A histidine on a loop of Competence protein J (ComJ) lies where the two chains of a designed antibody Fv meet their target. The surrounding site combines acidic loop residues with a helical stretch bearing a lysine and a valine. All structures and effects on binding described here are a prediction model's estimates, and none has been measured.

Target sequence: MNNKNIQTVDLLITHSQILLRSRDYDEKLSQWGKGNVSQGAVIHKDYVIFDPLPEDAFGANVNIKIENTFNLDENAQRCIVVPFFITDKNKLQVASATEKFDININVTNKTYSLYYEICEGDEIYYNFTLVPEKDTVTAKFLLDDPWGGKKDNPLKEGVF

Starting design: VH: EVQLVESGGGLVQPGGSLRLSCAASGFDFIAFFIHWVRQSPGKGLEWVARIKPYDGNTRYADSVKGRFTISADTSKNTAYLQMNSLRAEDTAIYYCSRAAYFQPYVADYWGQGTLVTVSS VL: DIQMTQSPILLSASVGDRVTITCRASQDIQDFLAWYQQRTNGSPRLLIYSASKLQSGVPSRFSGSRSGTDFTLTISSLQPEDIADYYCQQDVEYPLTFGAGTKVEIK

Modelled complex:
């Protein structure tokens, strides 16, 4: 039994990718097309990959949270919302290409809106916030950012 | 068919400069990382540098930092290695290789290589 | 830096023999290991990635396995075209590092 709503990991971010998934690693889901490279994400139902952006981070805190409402981090530089489905809560994992952590937070729903944030405080850190889905969300940017994200621009799901 | 074609190798004196090219075809250039790896009888295979062509992000081996510059021109599907302040120990066959984003440190295709000889 | 120690340096075997090459990582690298083949006057060719996954187009007589930090490339039945140098590479972190190589020859 796990009664916490937040878990923080110190993830070595390698290979220019951060993943949140609720299933085991799957090579077919981990492919990037040129459209995915351009939008900075590969989005599948229960398996999402984000580009952590131009610098390889040496190690970064990654916060995985469940909240009833989303509140933008004051340090957020990029923010993306995607729909996210919990296929197997015992396989909820945050990962880079080279390491993974099992995430043991109080998951009670199957469907969530997932908010991904790249944040710059004293150091770069990342937030993955799961909000119980009341309405279907479409994948989109929530901020204008210096990497080509424009608020309300959609992201395409799947490999393209 | 996937192709990576290195060029620009040759004989150069210590302290000299040389620019290598890696022309890519048969795949989406911006969807791959490009690496330079060199091979010499004394040191075997040695990773030199890597670039993400989409955003220009680079990494270098310590032995070449400050002397070598990797770059890419996405309009020409070509990566480059500018080598300055060359030393005898830089003598090697230089390969370019590509790596898919899902395995960006693993070269799934290598070019034929170009020989760089640094000698008086 | 992660050091990759490869053995043997030279391996002589007959056609049809089962051949094994080993590679040891200086620290835990999980399954992040690749095997390459390089024939005389050729460039490296990827055989195995993720320690045990066969690259497309590579004959099924090649296989890879892991026990802790020890990795093995196996050729189940050596063929004349398998005369080559073989290299392991860790793909965990920069700088990417390779084993010193194993030369395989037919006696």
């Amino acid at each position: 039994m796990n009664n916490k709503n937040i878990q923080t990991v110190d993830l070595l971010i390698t290979h220019s990718q951060i993943l949140l998934r609720s299933r085991d690693y799957d090579e077919k889901l981990s492919q990037w097309g040129k459209g995915n490279v351009s939008q900075g994400a590969v989005i599948h139902k229960d398996y999402v990959i984000f580009d952590p952006l131009p610098e390889d981070a040496f190690g970064a805190n990654v916060n995985i949270k469940i909240e009833n409402t989303f509140n933008l981090d004051e340090n957020a530089q990029r923010c993306i919302v995607v729909p996210f489905f919990i296929t197997d809560k015992n396989k909820l994992q945050v990962a880079s290409a080279t390491e993974k952590f099992d995430i043991n937070i109080n998951v009670t729903n199957k469907t969530y809106s997932l908010y991904y944030e790249i944040c710059e405080g004293d150091e770069i850190y990342y937030n993955f916030t799961l909000v119980p889905e009341k309405d279907t969300v479409t994948a989109k940017f929530l901020l204008d950012d210096p990497w080509g994200g424009k608020k309300d621009n959609p992201l395409k799901e799947g490999v393209f | 068919e996937v192709q990576l074609v290195e060029s620009g190798g040759g004989l150069v004196q210590p302290g000299g400069s040389l620019r290598l090219s890696c022309a890519a075809s048969g795949f989406d250039f911006i969807a791959f990382f490009i690496h330079w790896v060199r091979q010499s009888p004394g040191k075997g295979l040695e990773w030199v540098a890597r670039i993400k062509p989409y955003d220009g992000n680079t990494r270098y081996a310590d032995s070449v930092k400050g002397r070598f510059t990797i770059s890419a021109d996405t309009s020409k599907n070509t990566a480059y290695l500018q080598m300055n302040s060359l030393r005898a120990e830089d003598t090697a066959i230089y390969y370019c290789s590509r790596a898919a984003y899902f395995q960006p440190y693993v070269a799934d295709y290598w070019g034929q290589g170009t020989l760089v000889t640094v000698s008086s | 830096d992660i050091q990759m120690t490869q053995s043997p340096i030279l391996l002589s075997a007959s056609v049809g023999d089962r051949v094994t090459i080993t590679c040891r990582a200086s620290q835990d690298i999980q399954d992040f290991l690749a095997w390459y083949q390089q024939r005389t006057n050729g460039s490296p060719r990827l055989l195995i990635y993720s320690a045990s996954k066969l690259q497309s187009g590579v004959p099924s007589r090649f296989s890879g396995s892991r026990s802790g930090t020890d990795f093995t490339l196996t050729i189940s039945s050596l063929q004349p075209e398998d005369i080559a140098d073989y290299y392991c590479q860790q793909d965990v972190e920069y700088p990417l590092t390779f084993g010193a190589g194993t030369k395989v020859e037919i006696k």

Binder residues are marked HC (heavy chain) or LC (light chain), and unmarked residues belong to ComJ. Numbering runs sequentially along each chain. Every mutant is made from the current lead, initially the starting design, and compared with it.

## HC Y54 and HC Y105

Y to F at HC position 54, together with Y to E at HC position 105, is predicted to weaken binding greatly. In CDR-H2, the phenylalanine stays against V37 and S38 and reaches L53, but gives up a hydrogen bond to the S38 backbone. In CDR-H3, the glutamate rests on H15 as the tyrosine did. HC R59 also trades its salt bridge with D56 for a backbone hydrogen bond. This mutant cannot separate the edits, and neither is kept.

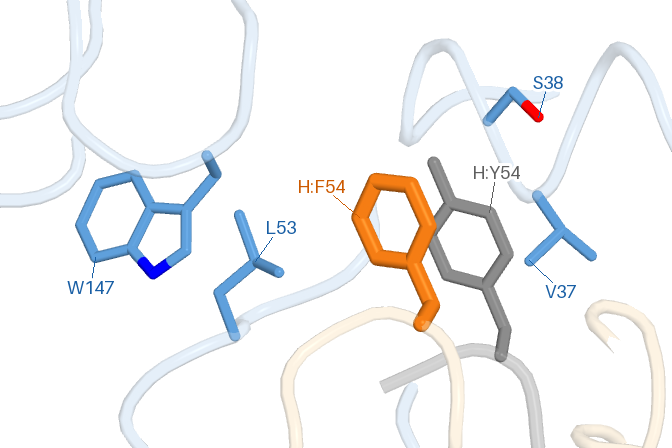
Y to F at HC position 54 near V37, S38 and L53, with the old side chain gray, the new one orange and target residues blue. Each close-up shows one of several predicted models, with close polar atoms joined by dashes; the description keeps to bonds found in a majority of the models.

## HC D55

The thing to know about D to N at HC position 55 is that it is expected to weaken the interaction. The CDR-H2 aspartate has no steady target contact, and the asparagine only grazes E55. Removing a negative charge near an acidic loop might seem helpful, and the contacts do not explain the loss. The aspartate stays.

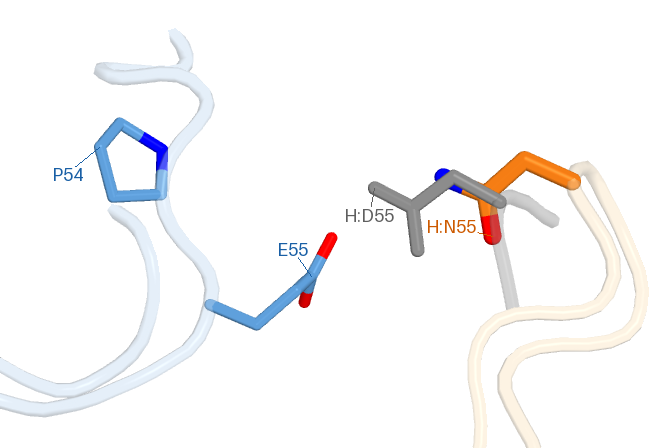
D to N at HC position 55, beside P54 and E55.

## HC K52 and LC K53

With K to N at HC position 52 and K to R at LC position 53, the binder is predicted to bind far less readily. In the current lead, these lysines form salt bridges with D51 and E27, respectively. The mutant cannot be placed reliably on the target. Arginine preserves the charge and asparagine does not, making the HC edit the likelier cause, though neither is tested alone.

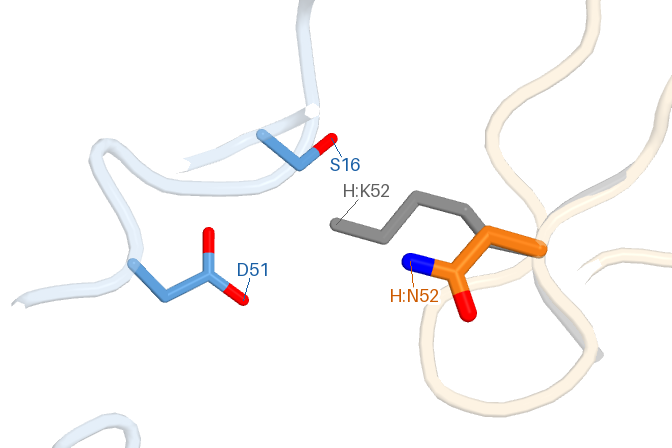
K to N at HC position 52 near S16 and D51, with the mutant laid onto the earlier design's pose.

## HC Y101 and LC Y94

Y to R at HC position 101, combined with Y to G at LC position 94, sharply weakens predicted binding. HC Y101 in CDR-H3 lies against W32 and V37, and its backbone hydrogen-bonds to Q17. LC Y94 in CDR-L3 has no steady contact. No dependable pose emerges for the mutant. A charge against nonpolar surface or a loop loosened by glycine could be responsible, and both tyrosines remain.

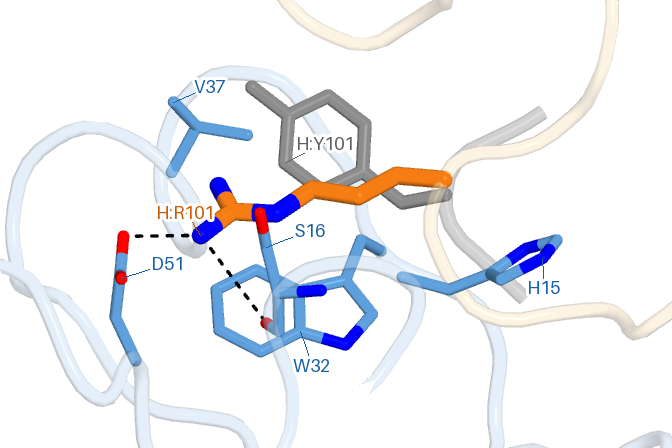
Y to R at HC position 101, among H15, S16, W32, V37 and D51.

## HC I30

I to S at HC position 30 is expected to weaken the interaction severely. The CDR-H1 isoleucine leans on K34, whose long hydrocarbon stem offers a nonpolar surface. With serine, the model finds no convincing arrangement of the complex. A small polar side chain probably cannot supply the same packing.

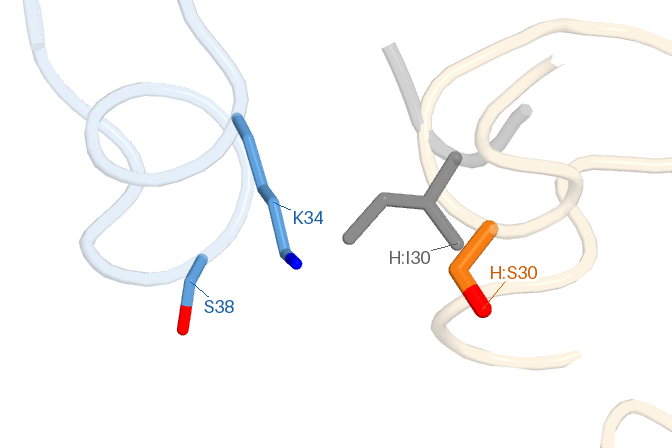
I to S at HC position 30, near K34 and S38.

## HC P104

After P to L at HC position 104, the binder is predicted to engage the target much less readily. The proline sits against H15, whereas the mutant's placement is uncertain. Leucine is also nonpolar, so the loss may reflect its greater bulk or the removal of proline's restraint on the CDR-H3 backbone.

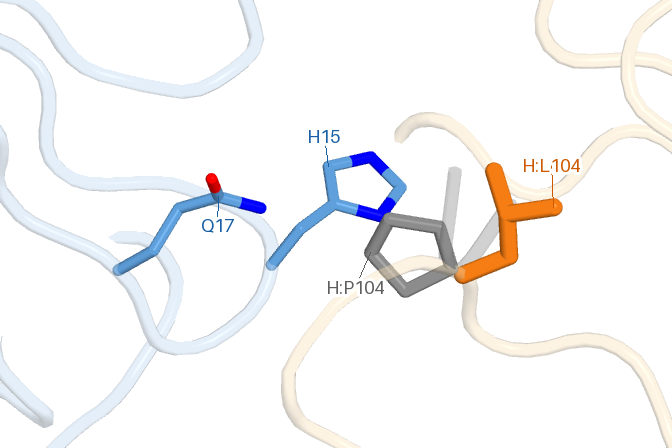
P to L at HC position 104, near H15 and Q17.

## HC N57 and LC V92

N to Q at HC position 57, together with V to F at LC position 92, improves predicted binding. In CDR-H2, the asparagine rests on E55, while the longer glutamine reaches a hydrogen bond with the L53 backbone. In CDR-L3, the valine only brushes H15 and T98, while phenylalanine settles against T98. Added reach could help at either position, so the credit belongs to the pair. This mutant becomes the current lead.

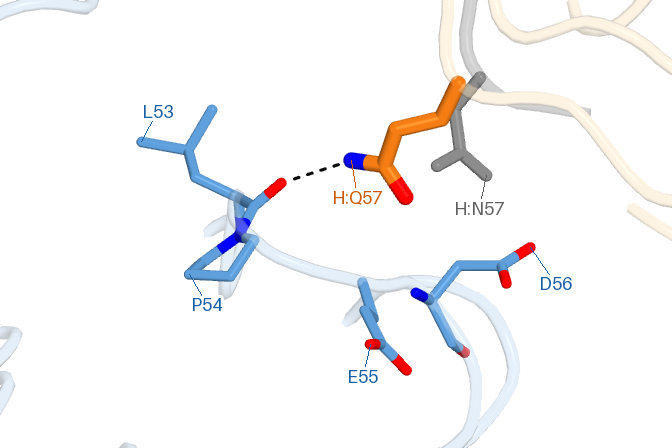
N to Q at HC position 57, alongside L53, P54, E55 and D56.

## HC D28

The thing to know about D to I at HC position 28 is that it greatly weakens the modelled interaction. In the current lead, this CDR-H1 aspartate lies against K34 and forms a salt bridge with it. Isoleucine cannot pair with the charge, which may be why the mutant has no reliable pose. The edit is dropped.

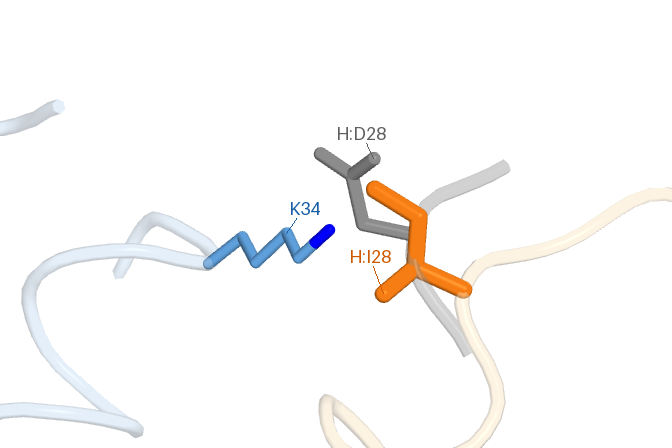
D to I at HC position 28, next to K34.

## HC Y54

With Y to F at HC position 54 alone, the binder is predicted to bind more readily. The ring again loses the hydrogen bond to S38, keeps its contact with V37 and S38, and adds L53. A wholly nonpolar ring seems to suit this valine and leucine patch better. The edit joins the current lead. It also casts suspicion on the glutamate at HC position 105 in the first mutant, although the backgrounds differ.

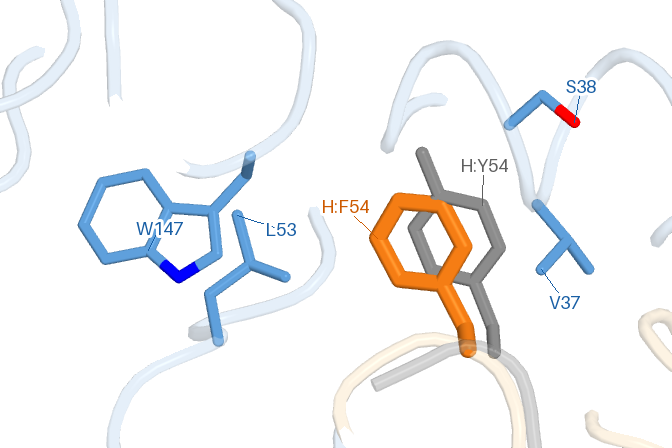
Y to F at HC position 54, among V37, S38, L53 and W147.

## HC D28 again

D to F at HC position 28 is predicted to weaken binding substantially. Both side chains lie against K34, and elsewhere LC Y94 loses a contact with A57 that it has in the current lead. Two nonpolar replacements have now fared poorly, suggesting that a negative charge near K34 matters, even though the salt bridge is not seen in every lead.

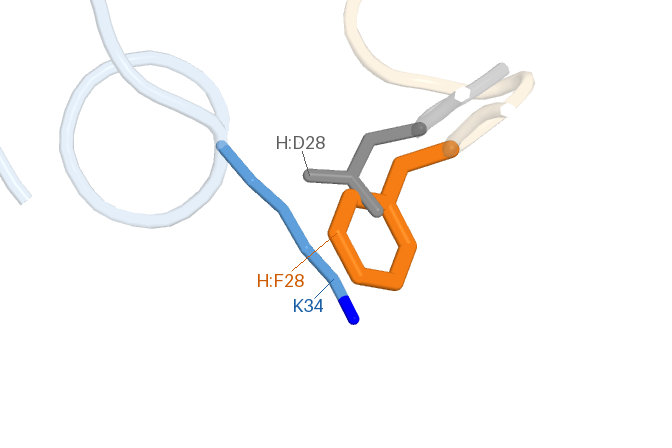
D to F at HC position 28, next to K34.

## HC F102

F to M at HC position 102 is expected to weaken the interaction a great deal. At this CDR-H3 position, methionine touches E27 and Q31 just as phenylalanine does. HC Q57 gains a hydrogen bond to the E55 backbone, while LC Y94 lets go of D56 and A57. The unchanged local partners explain little, but a flat, rigid ring may fill the space better than a flexible chain.

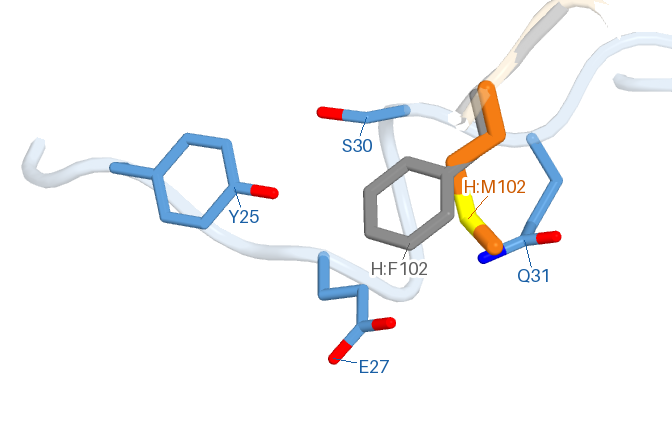
F to M at HC position 102, among Y25, E27, S30 and Q31.

## HC I30 again

Given I to D at HC position 30, the binder is predicted to bind less readily. The isoleucine now only skims V37, as does the aspartate, which gains no salt bridge with nearby K34. The contacts do not account for the loss. Taken with the serine result, it suggests that nonpolar bulk is useful here, perhaps in supporting CDR-H1.

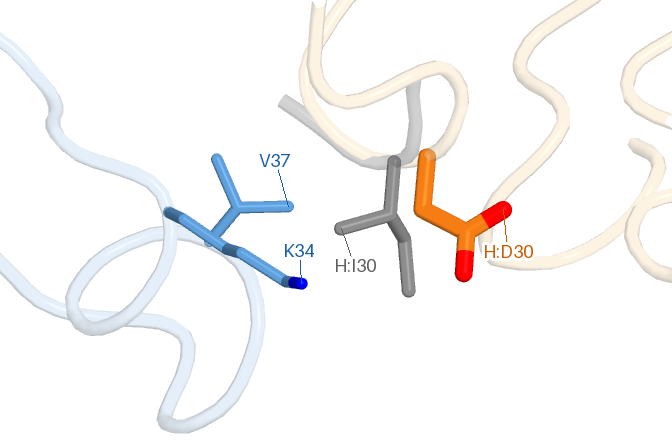
I to D at HC position 30, near K34 and V37.

## HC F33

F to H at HC position 33 markedly weakens predicted binding. The CDR-H1 phenylalanine lightly touches S16 and D56, and histidine retains only the slight contact with S16. Farther away, HC F54 loses L53, and LC Y94 loses D56 and A57. The larger, less polar ring may help hold neighbouring loops in position.

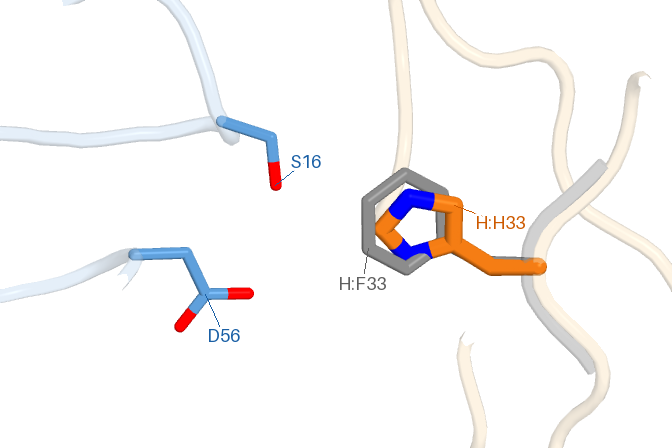
F to H at HC position 33, near S16 and D56.

## HC F54

The thing to know about F to E at HC position 54 is that it is predicted to weaken the interaction. Glutamate keeps V37 but loses S38 and L53, and LC Y94 again parts from D56 and A57. New contacts from HC I30 to K34 and from the HC Y101 backbone to Q17 apparently do not compensate. As in the comparison with tyrosine, this patch seems to prefer the less polar side chain.

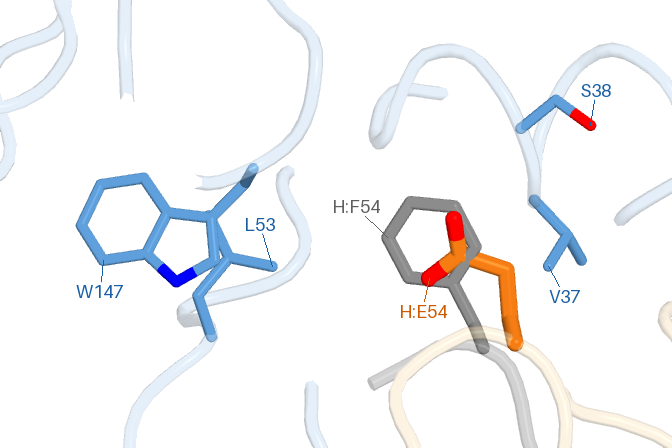
F to E at HC position 54, among V37, S38, L53 and W147.

## HC Y105

With Y to N at HC position 105, the binder is expected to bind more readily. The tyrosine lies on H15 and hydrogen-bonds to its backbone, whereas asparagine makes only glancing contact. The LC F92 backbone gains a hydrogen bond to H15, so the smaller residue may let CDR-L3 settle closer. Unlike the earlier glutamate, it adds no charge.

The gain comes despite losing a salt bridge from HC R50 to D56 and the LC Y94 contacts with D56 and A57. Losing the latter is therefore unlikely to explain the earlier setbacks by itself. This mutant becomes the current lead.

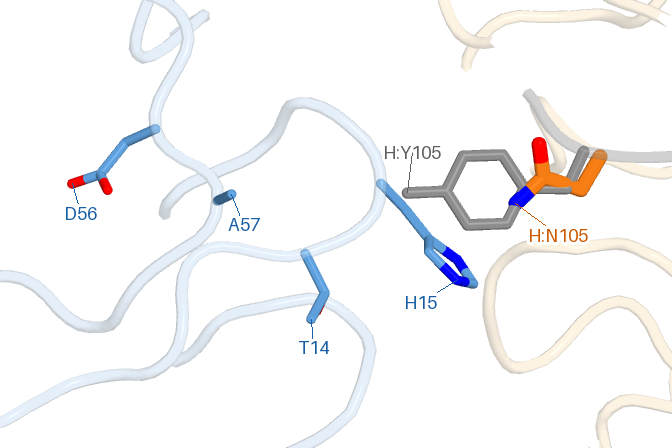
Y to N at HC position 105, near T14, H15, D56 and A57.

## HC Q57 and HC Y101

Q to K at HC position 57, together with Y to W at HC position 101, is predicted to weaken binding greatly. In the current lead, the glutamine hydrogen-bonds to the L53 backbone and rests on E55, while the tyrosine meets W32 and V37. The mutant yields no trustworthy pose. Lysine may fail to replace the amide, or tryptophan may be too large, and neither edit is kept.

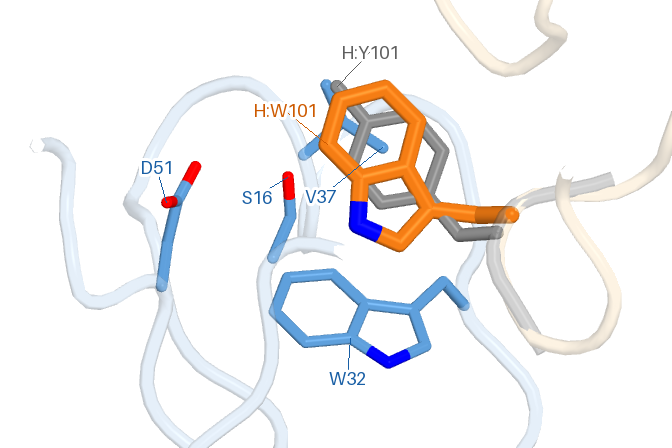
Y to W at HC position 101, among S16, W32, V37 and D51.

## HC Y101

Y to R at HC position 101, made alone, weakens the modelled interaction. Arginine keeps W32, lies against S16 and hydrogen-bonds to its backbone, and forms a salt bridge with D51. HC N105 also gains a hydrogen bond to H15. However, the contact with V37 disappears. The new polar bonds presumably do not repay the lost aromatic packing and the cost of burying a charge, so the tyrosine stays.

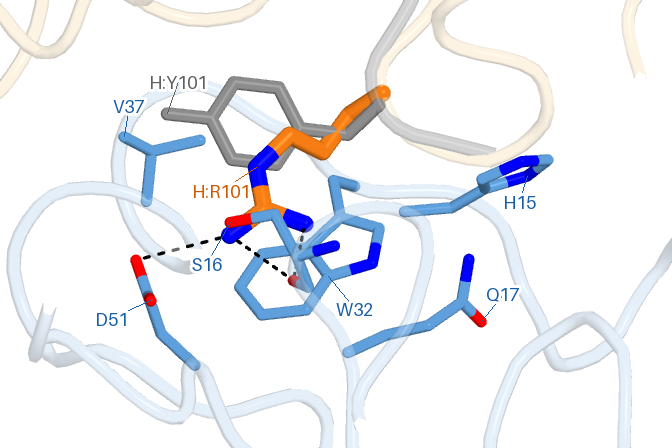
Y to R at HC position 101, among H15, S16, Q17, W32, V37 and D51.

## What the predictions favor

The best design carries Y to F at HC position 54, N to Q at HC position 57, Y to N at HC position 105 and V to F at LC position 92. It is predicted to bind far better than the starting design, and its interface is modelled with confidence.

Final design: VH: EVQLVESGGGLVQPGGSLRLSCAASGFDFIAFFIHWVRQSPGKGLEWVARIKPFDGQTRYADSVKGRFTISADTSKNTAYLQMNSLRAEDTAIYYCSRAAYFQPNVADYWGQGTLVTVSS VL: DIQMTQSPILLSASVGDRVTITCRASQDIQDFLAWYQQRTNGSPRLLIYSASKLQSGVPSRFSGSRSGTDFTLTISSLQPEDIADYYCQQDFEYPLTFGAGTKVEIK

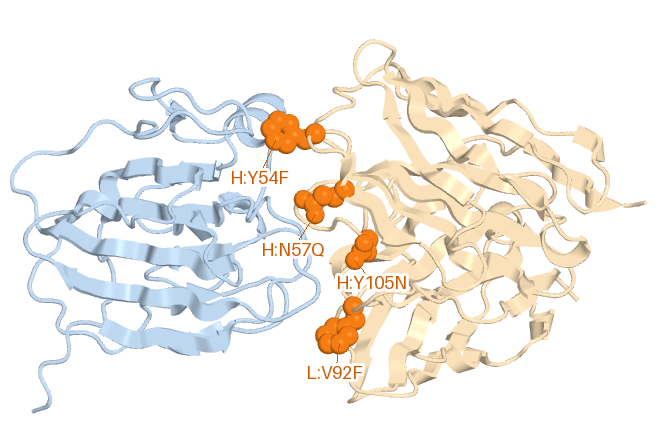
The final complex, with the target pale blue, the binder pale orange and side chains that differ from the start as orange spheres.

The predictions favor aromatic rings across the centre and helical side of the site: HC F54 against V37, S38 and L53, HC Y101 against W32 and V37, HC F102 against E27, S30 and Q31, and HC F33 beside S16. Around H15, they favor proline at HC position 104 and a small, neutral amide at HC position 105, with the backbones of LC D91 and LC F92 supplying hydrogen bonds. HC Q57 at the L53 backbone and LC F92 on T98 are supported as a pair.

Complementary charges frame these contacts, with HC D28 facing K34, HC K52 facing D51 and LC K53 facing E27, although the lysines are only ever changed together. The predictions argue against nonpolar replacements at HC position 28, small polar residues at HC position 30, charges at HC positions 54 and 101, and probably glutamate at HC position 105. Even the mild exchanges tried at HC positions 33, 55 and 102 are best avoided, including removal of the charge on HC D55, despite its closeness to D51 in the final model.